# Nanobody substitutions against a thioredoxin-like protein

The target is a bacterial thioredoxin-like fold domain-containing protein.

Target sequence: MKIQIVSPEKDAVFQTVLRSVLLAIHELQIDATVDEITKLEEVTGFPVTTYPAVYIDSKLQCEGHSLTLTDAKHFIRKALQMKNGDQNE

Starting nanobody, numbered sequentially along the chain: QVQLVESGGGLVQAGGSLRLSCAASGSSLGIIFTGWYRQAPGKERELVAAILSSRSITYYADSVKGRFTISRDNAKNTVYLQMNSLKPEDTAVYYCAADLSMDDDIYWGQGTQVTVSS

Every structure and binding effect described here is a computational prediction, not a measurement.

1. In the starting nanobody, F33 in CDR1 rests against the target's helical residues L22 and L23, and S53 in CDR2 hydrogen-bonds to target H26. What does F33W/S53R do? The pair is predicted to be deleterious, so the starting design remains the current lead. The model cannot place the variant reliably. Both side chains grow and may crowd the helix, but their effects cannot be separated.

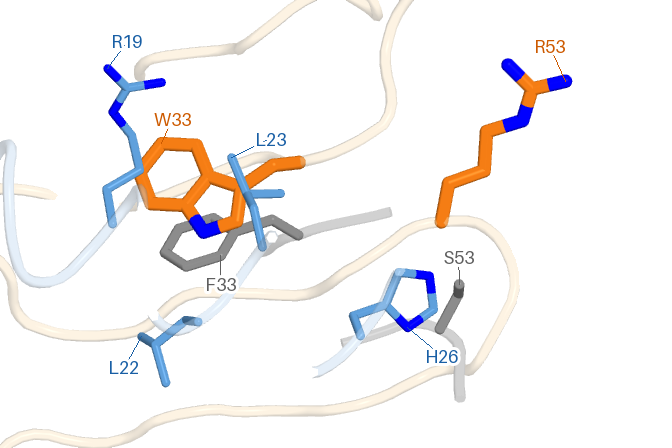
F33W/S53R near target R19, L22, L23 and H26, with old side chains in gray, new ones in orange and target residues in blue. Dashes in these pictures mark polar contacts in a single prediction; the text follows the consensus of the predictions, so the two can differ.

2. Binder Y59 in CDR2 lies against target L18 and L22 and hydrogen-bonds to E36. How does Y59L fare? It is predicted to bind far worse, with no dependable docking arrangement. Leucine is hydrophobic but shorter, and it probably cannot cover the surface that the flat ring spans.

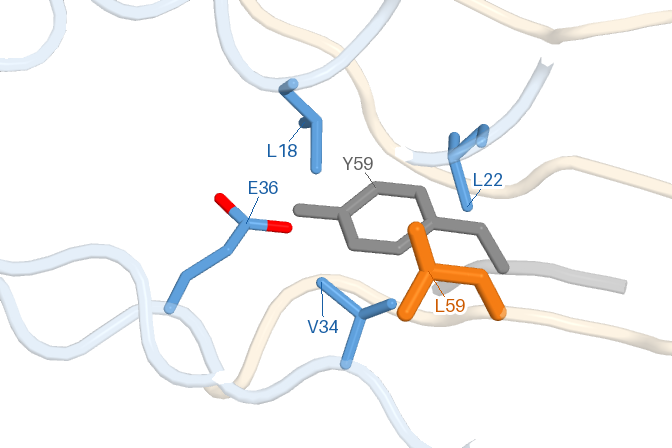
Y59L beside target L18, L22, V34 and E36.

3. What if the binder's F33, against target L22 and L23, is changed alone by F33M? This is predicted to be strongly beneficial and becomes the current lead. Methionine keeps both leucine contacts. Elsewhere, binder I32 reaches target H26, Y59 reaches V34 and K65 forms a salt bridge with D35, while binder I57 draws away from I25 and H26. A flexible hydrophobic chain may let the whole nanobody settle more closely than the rigid ring does.

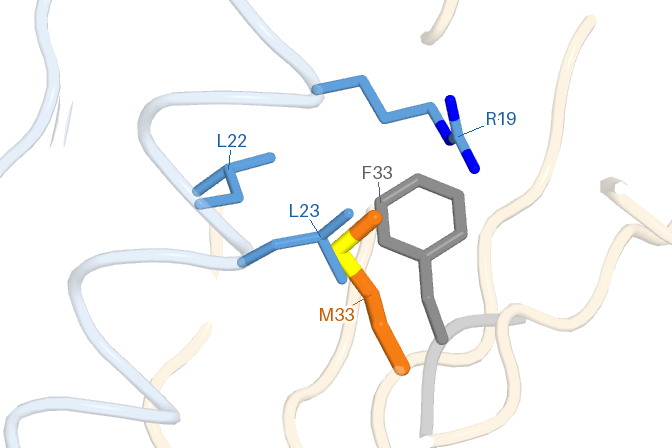
F33M beside target R19, L22 and L23.

4. Binder S54 in CDR2 hydrogen-bonds to target H26 and Q29, and Y59 now contacts target L18, L22, V34 and E36. What follows from S54Y/Y59T? The design is predicted to be severely damaging, and its placement is uncertain. Losing the ring at 59 is a plausible cause, given design 2, though the bulkier residue at 54 may contribute.

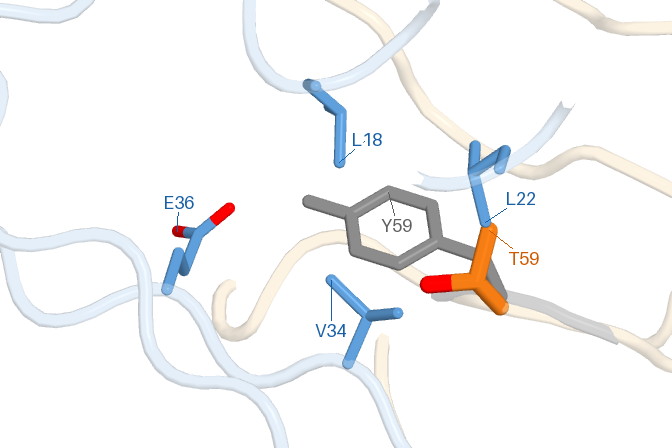
Y59T near target L18, L22, V34 and E36, with the variant laid onto the earlier design's pose.

5. S54I/I106Q replaces the same serine, bonded to target H26 and Q29, along with a CDR3 isoleucine lying against target R19. How does the complex respond? The pair is predicted to stabilize it, and both substitutions pass into the current lead. I54 lies against H26 and Q29, Q106 keeps the R19 contact, and binder R55 gains a hydrogen bond to the Q29 backbone. More buried surface at 54 or a more polar neighbor for the arginine could each explain the gain.

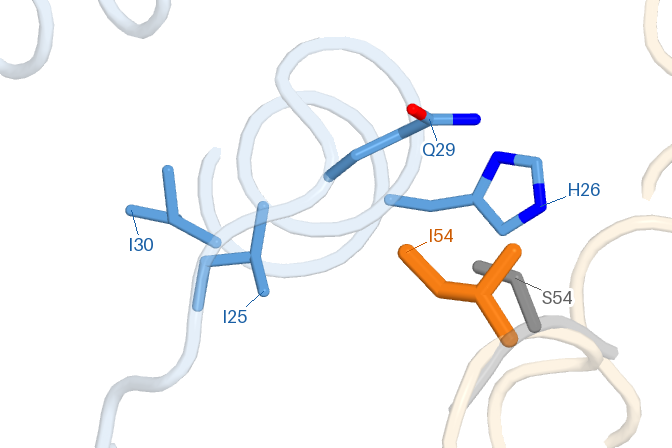
S54I beside target I25, H26, Q29 and I30.

6. Binder L52 in CDR2 sits against target L22, I25 and H26, while Y59 spans L18, L22, V34 and E36. What is the effect of L52I/Y59Q? Much worse binding is predicted, and no trustworthy pose emerges. Glutamine can form hydrogen bonds but lacks a broad nonpolar face, and isoleucine alters the shape at 52. Either could be responsible.

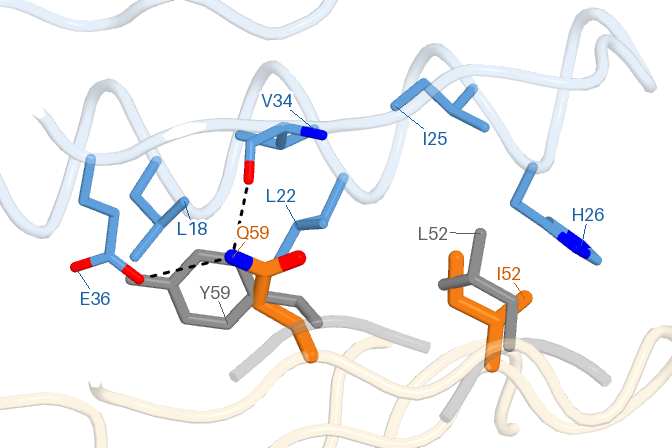
L52I/Y59Q near target L18, L22, I25, H26, V34 and E36.

7. Binder I54 contacts target H26 and Q29, whereas I57 in CDR2 only grazes I25, I30, D31 and A32. Where does I54V/I57D leave the design? It is predicted to bind worse. V54 reaches only H26, and D57 finds no consistent partner. Binder L52 also loses target I25, and the K65 salt bridge to target D35 disappears. Valine may be too short, and aspartate may be unwelcome near the acidic D31.

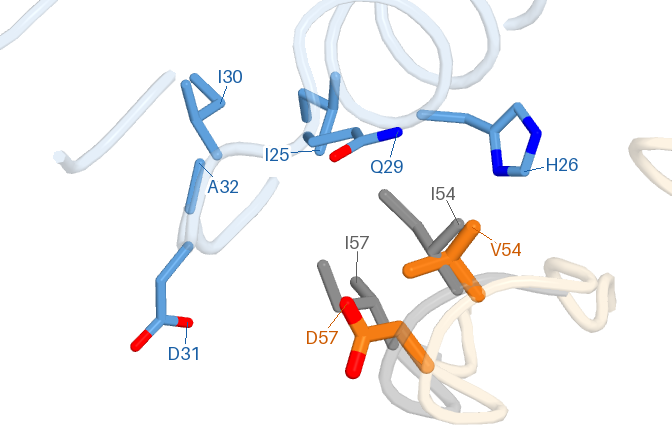
I54V/I57D near target I25, H26, Q29, I30, D31 and A32.

8. Binder I32 in CDR1 touches target L23 and H26. What comes of trimming it with I32V? The substitution is predicted to be neutral and is not carried forward. Valine retains H26 but not L23, and binder R55 loses its bond to the target's Q29 backbone. Neither lost contact seems essential here.

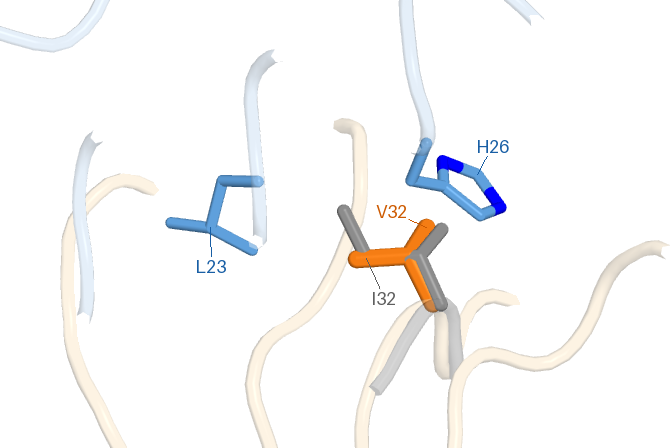
I32V beside target L23 and H26.

9. I57R puts a long, positive side chain where the binder only skims target I25, I30, D31 and A32. How does it compare with the current lead? It is predicted to be deleterious. R57 hydrogen-bonds to the target's A32 backbone, but binder L52 loses I25, and R55 loses both its Q29 bond and its salt bridge with D31. The new arginine appears to disturb more than it adds, perhaps by competing with R55.

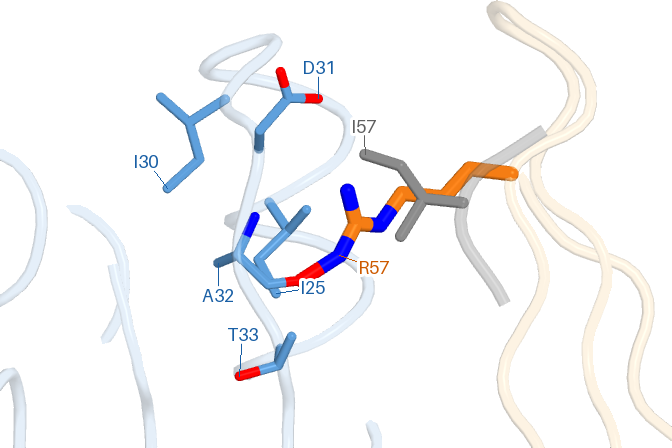
I57R near target I25, I30, D31, A32 and T33.

10. What happens with I32Y/I57H, which puts rings at the binder's contact with target L23 and H26 and at its light contact with the I25–A32 region? The complex is predicted to be greatly destabilized. Y32 keeps both contacts and adds target E27, while H57 remains peripheral and binder L52 loses I25. The rings may shift the loops, but the contacts alone do not explain so large a loss.

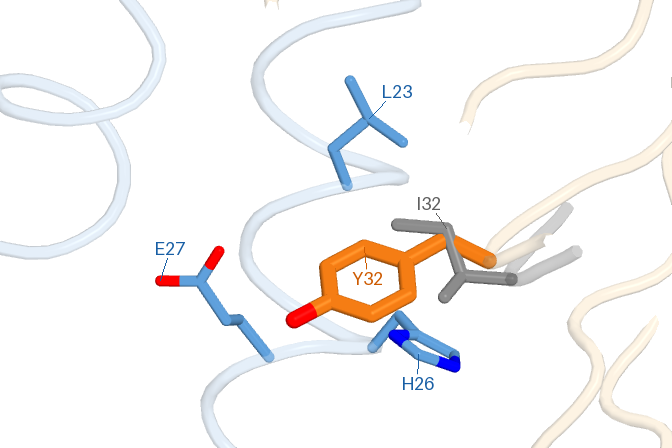
I32Y beside target L23, H26 and E27.

11. Binder I32 touches target L23 and H26, and S53 hydrogen-bonds to H26. What does I32L/S53G bring? The pair is predicted to be highly damaging. L32 keeps only H26, which G53 scarcely reaches. Binder L52 loses target I25, and I54 loses H26 and Q29. Since I32V gives up L23 harmlessly, a CDR2 loop loosened by glycine is a reasonable suspect, although neither substitution is tested alone.

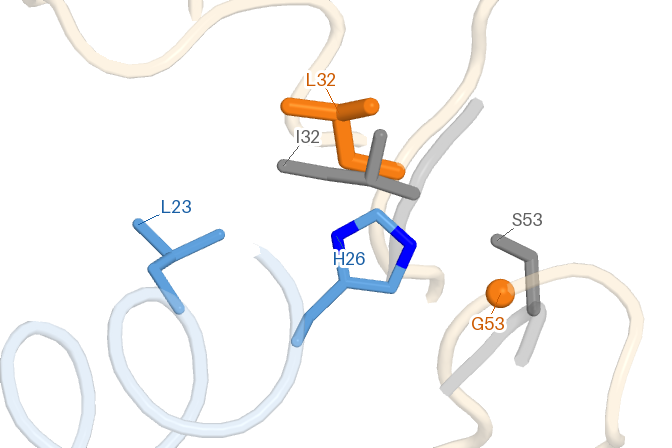
I32L/S53G beside target L23 and H26.

12. How does L52I behave by itself, at the binder's contact with target L22, I25 and H26? It is predicted to bind far worse. Isoleucine holds only H26, and binder R55 takes over from I54 against target Q29. The two isomers are equal in size, so branching next to the backbone probably spoils the fit against the helix.

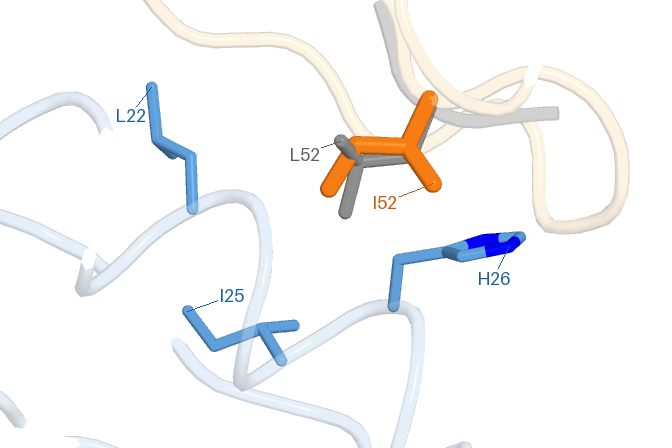
L52I beside target L22, I25 and H26.

13. I54V/Y59A shortens the binder residue against target H26 and Q29 and removes the ring covering L18, L22, V34 and E36. What results? The prediction is strongly deleterious, with no reliable binding geometry. Design 7 carries V54 and still docks, which points toward the gap left by alanine at 59.

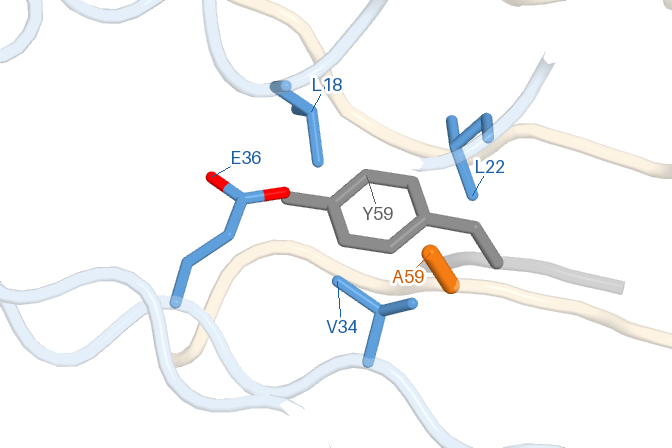
Y59A beside target L18, L22, V34 and E36.

14. Binder D104 in CDR3 hydrogen-bonds to target R19 through its backbone. Does D104T change anything? It is predicted to be tolerated without a gain, so the current lead keeps D104. Threonine makes the same backbone bond, suggesting that the acidic side chain matters little.

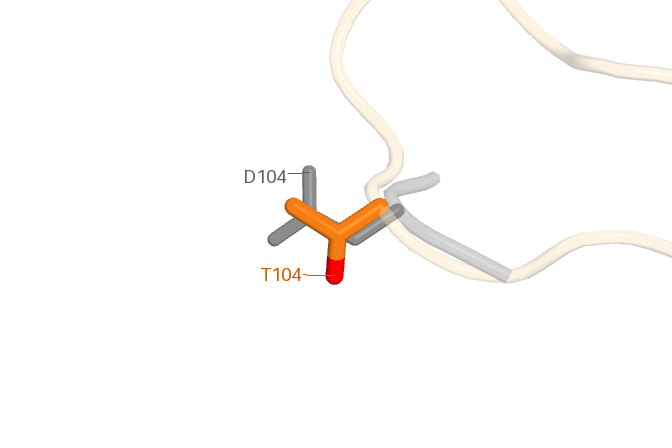
D104T, with no target residue close enough to be drawn.

15. Binder Q106 lies along target R19. What is the effect of placing a negative charge there with Q106D? Worse binding is predicted. D106 makes no lasting target contact, and binder R55 loses its bond to target Q29. Isoleucine and glutamine both reach R19, so aspartate is probably too short to exploit its opposite charge.

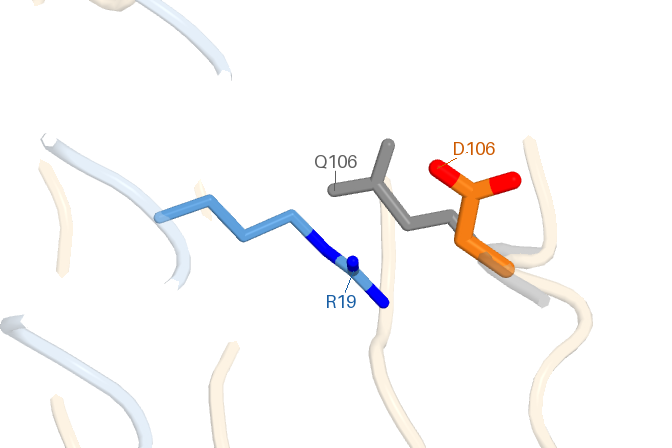
Q106D near target R19.

16. In CDR3, binder D99 forms a salt bridge with target R19 and touches L23, while D105 only brushes R19. How does D99F/D105N fare? It is predicted to destabilize the complex severely. F99 touches R19 but cannot pair with its charge, N105 has no regular partner, and binder D104 and Q106 both lose R19. The missing salt bridge is the likeliest cause, though two charges are removed together.

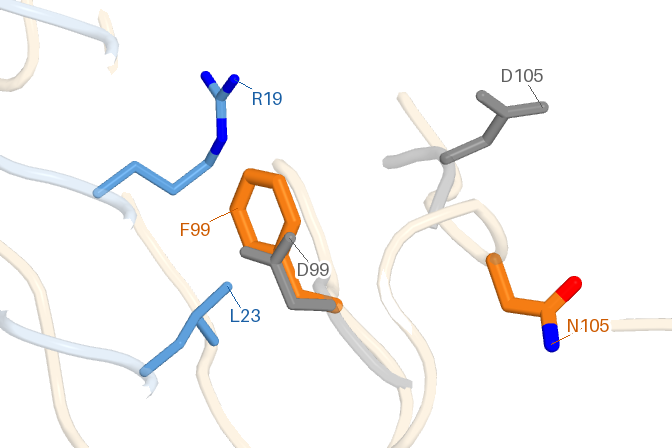
D99F/D105N near target R19 and L23.

17. Binder I54 contacts target H26 and Q29, and Y59 covers L18, L22 and V34 while hydrogen-bonding to E36. What does I54L/Y59F do? The pair is predicted to be advantageous and becomes the current lead. L54 keeps both partners, and F59 lies against L18, L22, V34 and E36, though binder R55 loses its Q29 bond. The ring at 59 thus seems to matter more than the hydroxyl. The contacts do not reveal which substitution supplies the gain.

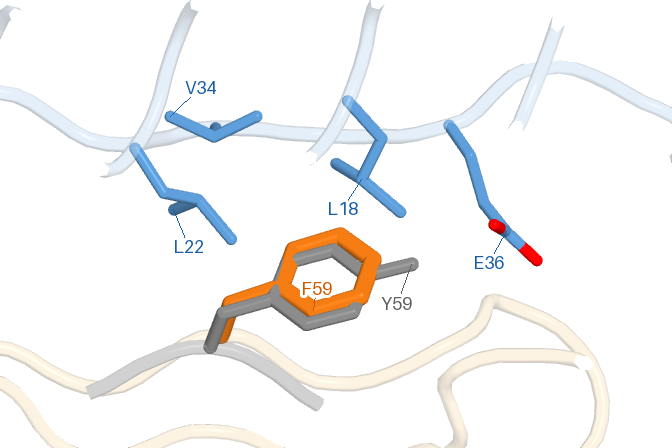
Y59F beside target L18, L22, V34 and E36.

18. I57R/D104G alters the binder residue grazing target I25, I30, D31 and A32 and the one whose backbone bonds to R19. What is the outcome? The design is predicted to bind worse. R57 bonds to the A32 backbone and forms a salt bridge with D31, but binder R55 loses its own. Binder L52 loses target I25, D62 loses E36, and G104 hardly meets R19. As in design 9, the arginines may compete, and glycine may also loosen CDR3.

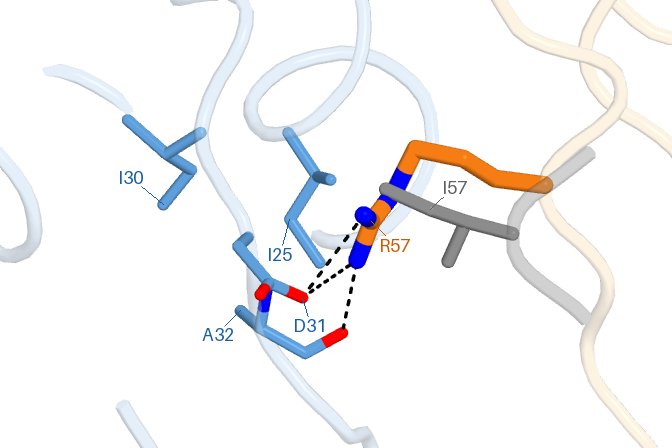
I57R near target I25, I30, D31 and A32.

19. Binder L54 rests on target H26 and Q29, and R55 pairs with D31. What if L54R/R55G moves the arginine one position earlier? This is predicted to be damaging. R54 makes only glancing contact with H26 and Q29, and G55 has no stable partner. The shifted charge apparently replaces neither the leucine's packing nor the salt bridge.

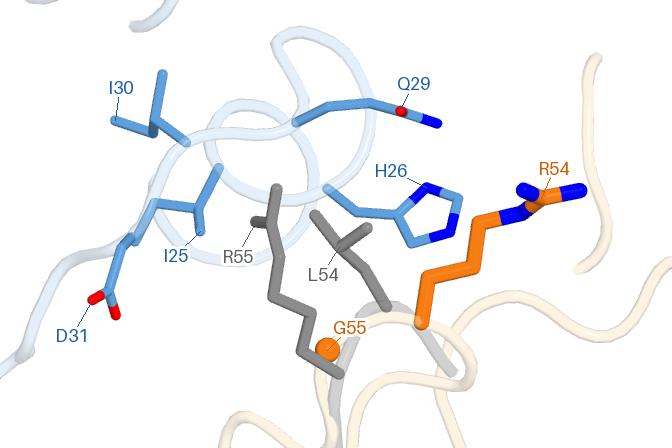
L54R/R55G near target I25, H26, Q29, I30 and D31.

The best overall is design 17, which differs from the start by F33M/S54L/Y59F/I106Q. It is predicted to bind far better than the starting nanobody, with moderate confidence in the modelled interface.

Final sequence: QVQLVESGGGLVQAGGSLRLSCAASGSSLGIIMTGWYRQAPGKERELVAAILSLRSITFYADSVKGRFTISRDNAKNTVYLQMNSLKPEDTAVYYCAADLSMDDDQYWGQGTQVTVSS

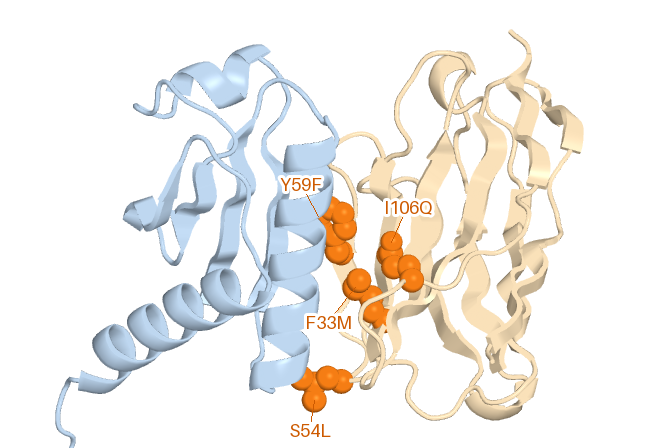
The whole final complex, with the target in pale blue, the binder in pale orange and side chains that differ from the start as orange spheres.

The predictions favor closely fitted hydrophobic side chains along the target helix from L18 to H26. On the binder, that means flexible methionine at 33, leucine at 52 and an aromatic ring at 59 that extends to target V34 and E36. Isoleucine or valine suits 32, and leucine or isoleucine at 54 appears in improved designs, though always with another substitution.

Around this core, the predictions favor keeping binder D99 paired with target R19, a residue at 106 long enough to reach that arginine, and binder R55 paired with target D31. Framework residues add contacts that no substitution tests: binder E44 with target D11 and A12, E46 with K10, L47 with Q15 and L18, D62 with E36, and K65 with D35.

The predictions disfavor nonaromatic residues at 59, isoleucine at 52, arginine at 57 and aspartate at 106. Glycine at 53, 55 or 104 and larger rings at 32 or 33 also warrant caution, although they appear only in paired substitutions.